Q: The target is a DUF3558 domain-containing protein from Nocardia: MRTAVGAVVVAAVVSGCGGGESGSAQPTTTTRDLEKIIVFNVCSELGDDALLEAGLDPATKRVLTDPPTGVSTWRVCNWKSLDNRYGVGSQRVDVFSTSHTLAETRVKESVTDLRDTTVGNRPGLIFREKNDPEACYVAFEAEQGMFEVAATWLSDEDNRTGDQCDLAAQYAAALEPNLPK

The starting binder is a nanobody, numbered sequentially: QVQLQESGGGLVQAGGSLRLSCAASGGTLSEYVMAWFRQAPGKAREFAAGISSSGGSTDYEDSVKGRFTISRDNAKNTMYLQMNSLKPEDTAVYYCAAAFRRGVYDPSDLSEYGYWGKGTQVTVSS

Here is the predicted structure of the unmutated complex.
Amino acid sequence: MRTAVGAVVVAAVVSGCGGGESGSAQPTTTTRDLEKIIVFNVCSELGDDALLEAGLDPATKRVLTDPPTGVSTWRVCNWKSLDNRYGVGSQRVDVFSTSHTLAETRVKESVTDLRDTTVGNRPGLIFREKNDPEACYVAFEAEQGMFEVAATWLSDEDNRTGDQCDLAAQYAAALEPNLPK
Amino acid sequence: QVQLQESGGGLVQAGGSLRLSCAASGGTLSEYVMAWFRQAPGKAREFAAGISSSGGSTDYEDSVKGRFTISRDNAKNTMYLQMNSLKPEDTAVYYCAAAFRRGVYDPSDLSEYGYWGKGTQVTVSS
């Protein structure tokens, strides 16, 4: 059994009278409690105008992760592209909202081909997953953790050889202005 | 939305075997990281086994490693848990769970999984 446990960083020991509390000696003492972070719900809070501006068809929404409870480390929906603005052929664009961070992503063993990028003015990453060769992810920083975007070609064989990482980056840049900092 | 249904639970004597199935409808399991969790009476729900969307990567809780095998058949939209050498402490309700690809950072963290089955009872008698 493995239970995720937020580590409590040991505060520096201070000999004191009067019951004062000492501060931490490690990186910032704040431990993120993922169970208390409310991630932005991209499935219900991205408006039609934001989607249309990004080149996505609001009528094609598919809910991929949106559990009924208020606590989830992920919220995920996708939409079809409206047009060929970023490349030839139609794409499906997944938008991930998560309380996980870029730092966690850098050290995740299954992440491959990782490189730094910038999305708008936000620090970001481009990467793939070891056992998911059909997707390329562009992630970028948010106060809640991060957002991720992936773009994949619809079932058009001629368009499956395109650069998925460039497509994901373009959709990420188009969506970023409407996602919480 | 994906809906998950477990089957294959039941009563078995210690040392026996069971095979659980988790069938999905309303979505395609090949897009999902899948896991089995279990909840013994009076205890918290705990991770037992997980499998990547392609099936290329698996993870097991230490107490089941070597006895349980997780697998998937994406063409049948189904995940399995083969449970061998069962012990009375394996008695629990077993739940299948799914997280849309990108996977999980901590397989034991229930909040990583967006879809859950209703569970199937496994009872191992001594």

All structures and binding changes here are computational predictions, not observations.

Could E to L at binder position 112, in CDR3, strengthen binding?

A: No, it is predicted to weaken binding greatly. E112 packs against the target's H100 and hydrogen-bonds to it. Leucine's side chain cannot make that bond, which may explain why no reliable binding pose emerges.

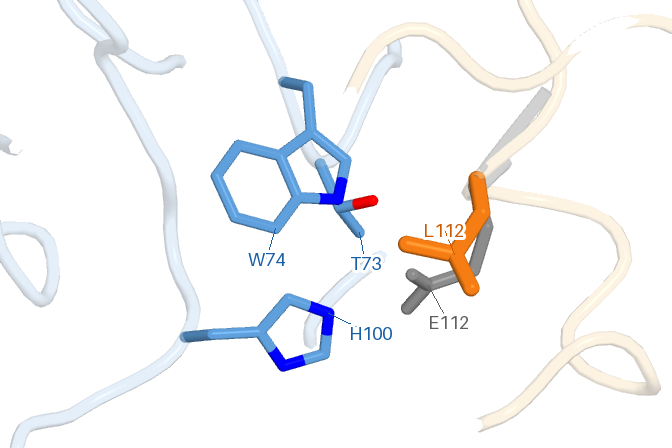
E to L at 112 near target T73, W74 and H100, with the old side chain gray, the new one orange and target residues blue. These views use one predicted model apiece and draw its polar contacts as dashes; only those that persist from model to model count as bonds in the text.

Q: How does Y to E at CDR3 position 105 compare with the baseline, the best design so far?

A: It probably falls far short. The binder's Y105 lies against target W74, H100, E104 and K108 and hydrogen-bonds to target T105. Glutamate removes the ring and may be repelled by E104, though its placement is uncertain.

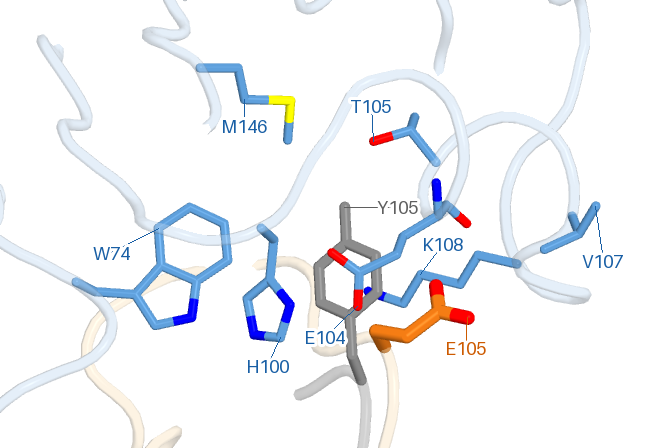
Y to E at 105 near target W74, H100, E104, T105 and K108.

Q: Does combining S to Q at 52 in CDR2, S to L at 111 and E to Q at 112 outperform the baseline?

A: No, it is expected to underperform. Position 52 loses a faint contact with target N131. L111 packs on target E35 and T73, but the backbone-to-backbone bond with T73 goes. Q112 only grazes target H100, and the binder shifts. No single replacement can be blamed.

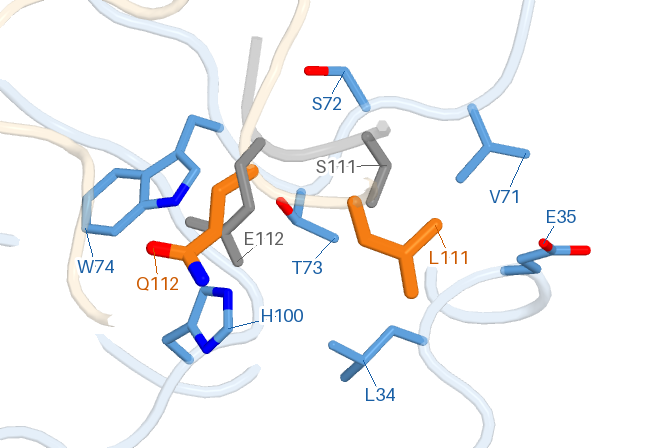
S to L at 111 and E to Q at 112 near target E35, T73, W74 and H100.

Q: Could Y to M at CDR3 position 115 improve binding?

A: Yes, predicted binding improves, and this becomes the baseline. Y115 packs on target L64 and T65 and bonds to the L64 backbone, whereas methionine only brushes L64. The binder repositions, but the contacts do not explain the gain.

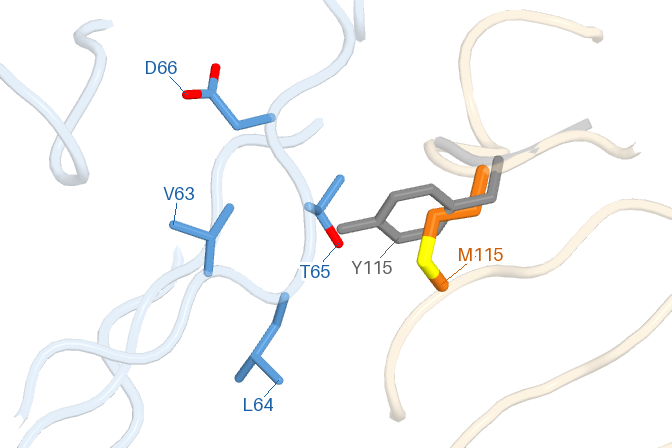
Y to M at 115 near target V63, L64, T65 and D66.

Q: How does F to Y at CDR3 position 100 fare?

A: It probably beats the baseline and is carried forward. Both rings pack on target L64, V76, D94 and F96, but tyrosine adds a hydrogen bond to D94. Its hydroxyl seems to suit the acidic edge of this hydrophobic patch.

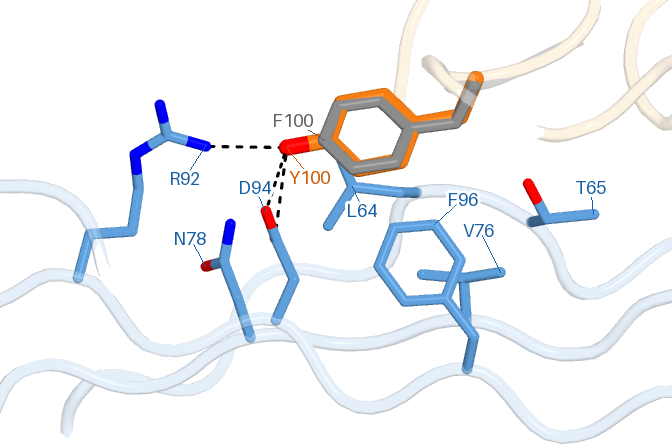
F to Y at 100 near target L64, V76, D94 and F96.

Q: Does a variant with G to A at 103, V to I at 104 and M to Y at 115, all in CDR3, outperform the baseline?

A: Yes, it is predicted to, and all three are kept. A103 retains glycine's backbone bond to target W74 and adds packing on W74 and F96. I104 forms a backbone bond to target K108, which valine only grazes. Y115 packs on target L64 and T65 and bonds to the L64 and D66 backbones.

As the pose adjusts, binder Y32 bonds to the L64 backbone, and binder R102 gains salt bridges to target D94 and D132, while binder R101 releases D94. The credit belongs to the combination.

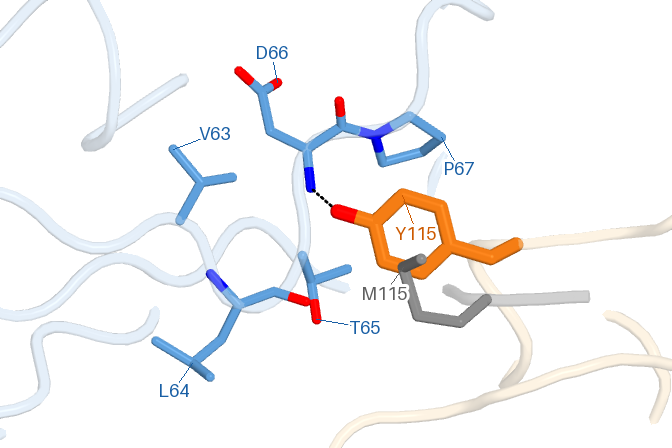
M to Y at 115 near target L64, T65, D66 and P67.

Q: Could Y to W at 100, Y to H at 105 and G to W at 114 together boost binding?

A: No, they likely reduce it sharply, and no dependable pose is found. Both tyrosines, with their bonds to target D94 and T105, are replaced, and a bulky ring arrives where glycine skims target T65 and P67. Their separate effects are unknown.

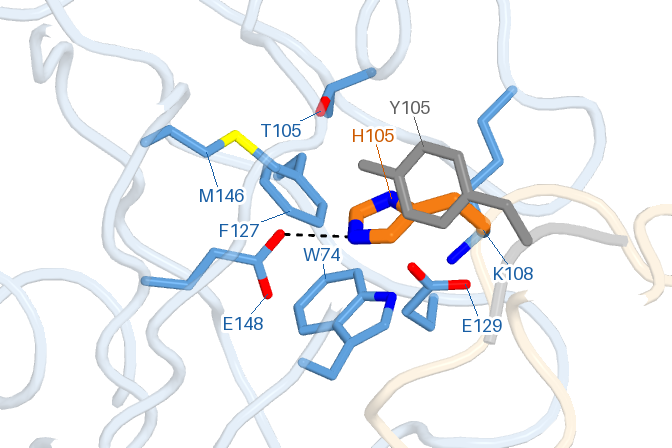
Y to H at 105 near target W74, T105, K108 and M146.

Q: How does Y to V at position 32, in CDR1, compare with the baseline?

A: It probably binds far less well. Y32 packs on target L64 and bonds to its backbone. Valine, apparently too short, makes no lasting contact. The binder shifts and its R102 loses target D94 and T152, suggesting that Y32 helps hold CDR3 in place.

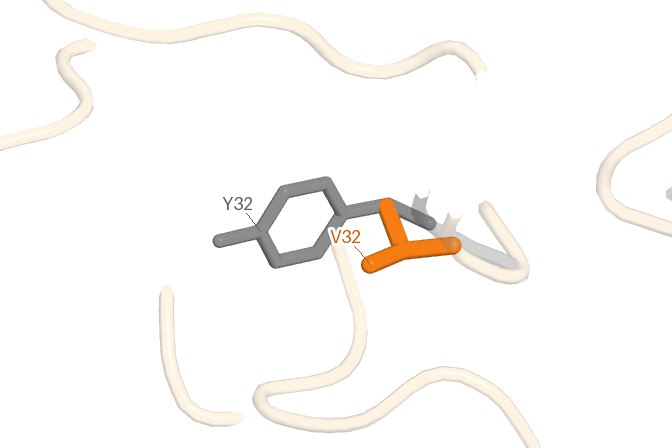
Y to V at 32, with no target residue close enough to be drawn.

Q: Does Y to F at 115 outperform the baseline?

A: No, it is expected to underperform. Phenylalanine still packs on target L64, but loses T65 and the bonds to the L64 and D66 backbones, and the pose moves. The hydroxyl may help here, though methionine's earlier gain shows it is not needed in every setting.

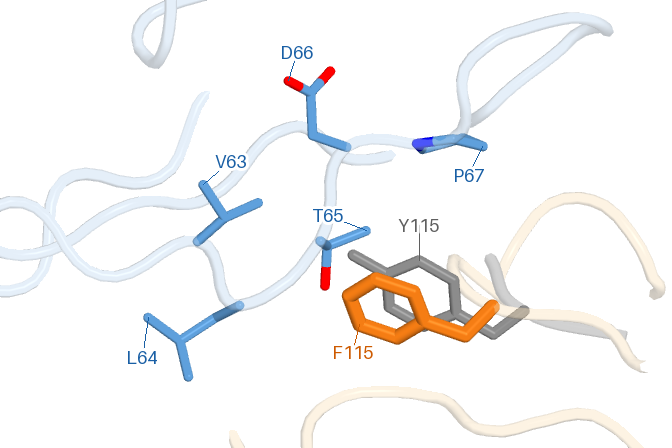
Y to F at 115 near target L64, T65 and D66.

Q: Could Y back to F at 100 strengthen binding?

A: No, predicted binding drops steeply. The ring keeps target L64 and F96 but loses V76 and D94, and the binder shifts. This agrees with the forward replacement in suggesting that the hydroxyl anchors the ring at D94.

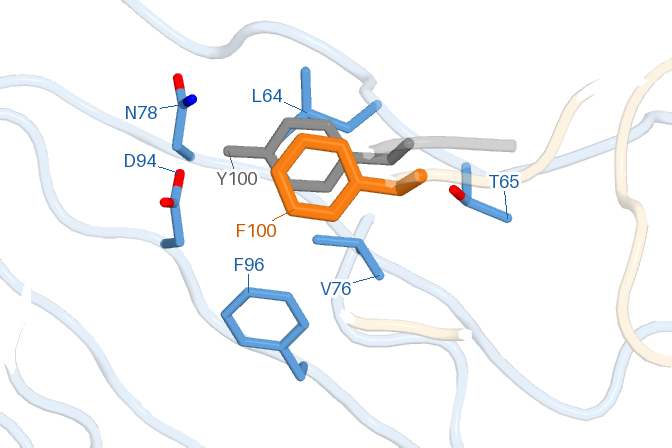
Y to F at 100 near target L64, V76, D94 and F96.

Q: What is the effect of Y to L at 105?

A: It probably trails the baseline. Leucine keeps the packing on target H100 and E104 but loses W74, T105 and K108. Hydrophobicity alone seems a poor substitute for tyrosine's broad ring and hydrogen bond.

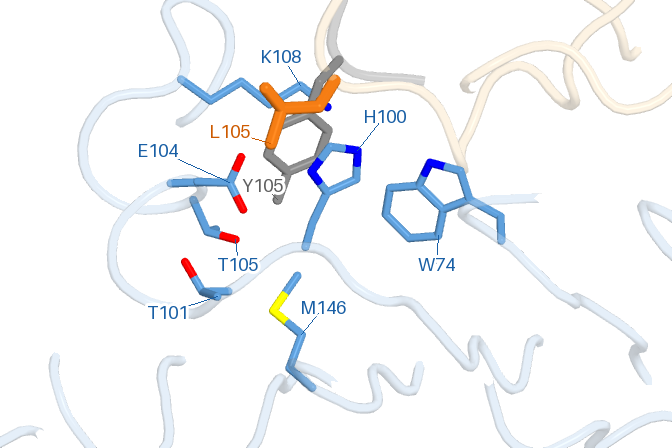
Y to L at 105 near target W74, H100, E104, T105 and K108.

Q: Does G to R at CDR3 position 114 outperform the baseline?

A: No, it is predicted to do far worse. Arginine packs on target T65 and P67, which glycine hardly reaches, but the binder moves, breaking the bonds from its Y32 to target L64 and its S111 to target T73. There may be too little room for a long side chain.

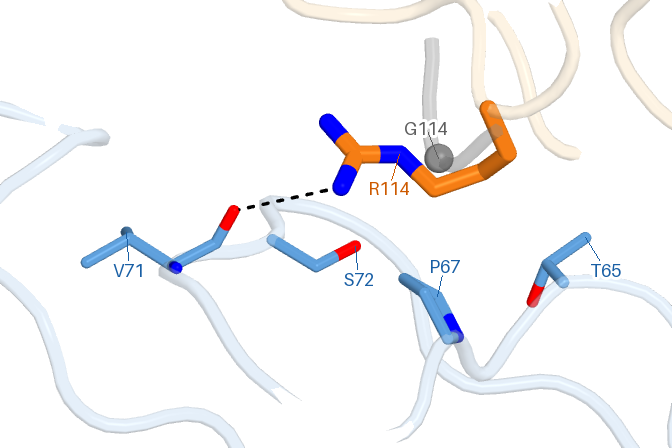
G to R at 114 near target T65 and P67.

Q: Could E to H at 112 improve binding?

A: No, it likely weakens binding greatly. In this baseline E112 hydrogen-bonds to target W74 and H100, while histidine only skims T73 and H100. Taken with the leucine variant, this suggests a need for the carboxylate as a hydrogen-bond acceptor.

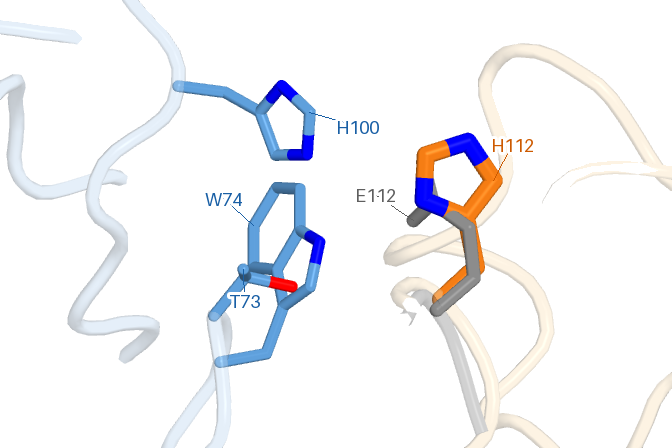
E to H at 112 near target T73, W74 and H100.

Q: How does Y to D at 100 measure against the baseline?

A: It probably falls well below it. Aspartate touches target V76 and F96 but loses L64 and D94. The pose shifts, and binder R102 loses both salt bridges. A short acid plausibly fits badly on a hydrophobic patch bordered by another acid.

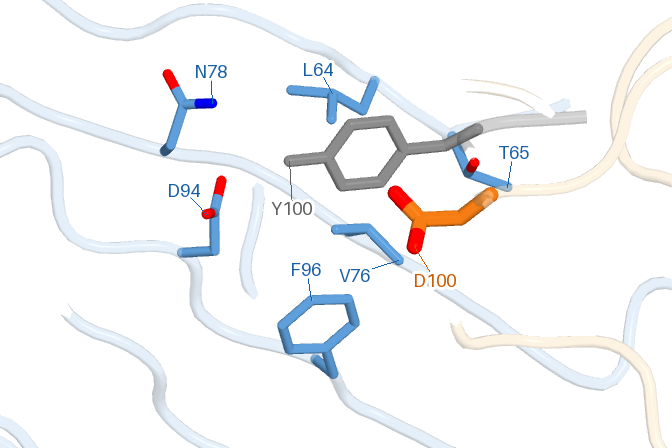
Y to D at 100 near target L64, V76, D94 and F96.

Q: Does A to V at 103 outperform the baseline?

A: No, much weaker binding is expected. Valine still packs on target W74 and F96, but the backbone bond to W74 is lost. The binder shifts and its E112 also releases W74, so the branched side chain may be too bulky.

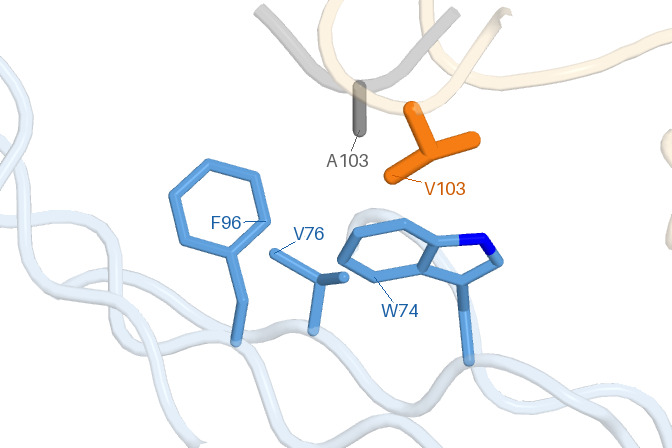
A to V at 103 near target W74, V76 and F96.

Q: Could Y to S at 100, Y to N at 105 and Y to S at 115 together boost binding?

A: No, they likely reduce it greatly, leaving no trustworthy pose. These small polar residues can form hydrogen bonds but presumably cannot replace the rings' packing around target F96, W74 and L64. The loss cannot be divided among them.

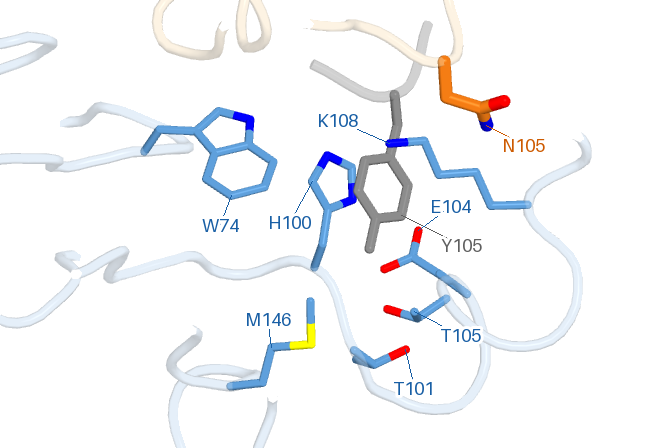
Y to N at 105 near target W74, H100, E104, T105 and K108.

Q: Which design is best overall?

A: The one with F to Y at 100, G to A at 103 and V to I at 104, with position 115 back at tyrosine. It has a confidently modelled interface and is predicted to bind far better than the start.

Its sequence is: QVQLQESGGGLVQAGGSLRLSCAASGGTLSEYVMAWFRQAPGKAREFAAGISSSGGSTDYEDSVKGRFTISRDNAKNTMYLQMNSLKPEDTAVYYCAAAYRRAIYDPSDLSEYGYWGKGTQVTVSS

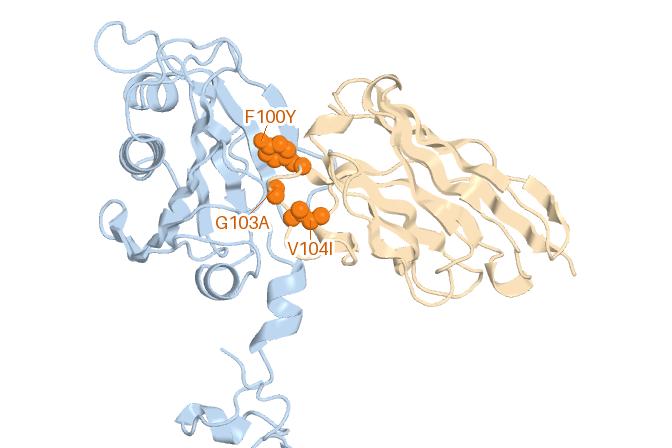
The final complex, with the target pale blue, the binder pale orange and side chains that differ from the start as orange spheres.

Q: What does this target want from a binder?

A: The predictions favor tyrosines that both pack and hydrogen-bond: binder Y100 on target L64, V76, F96 and D94, binder Y105 between target W74 and K108 with a bond to T105, and binder Y32 at target L64. Tyrosine also beats phenylalanine at 115, although methionine is favored in the starting background.

Binder position 112 appears to need glutamate, facing target W74 and H100. Small residues suit 103, against target W74 and F96, and 114, beside target T65 and P67. Binder R102 pairs with target D94 and D132, and binder I104 bonds to K108 through its backbone, though neither is tested alone.

The predictions argue against acids at 100 or 105, removing the rings at 32, 100 or 105, and adding bulk at 103 or 114, where packing seems to come at the cost of nearby hydrogen bonds.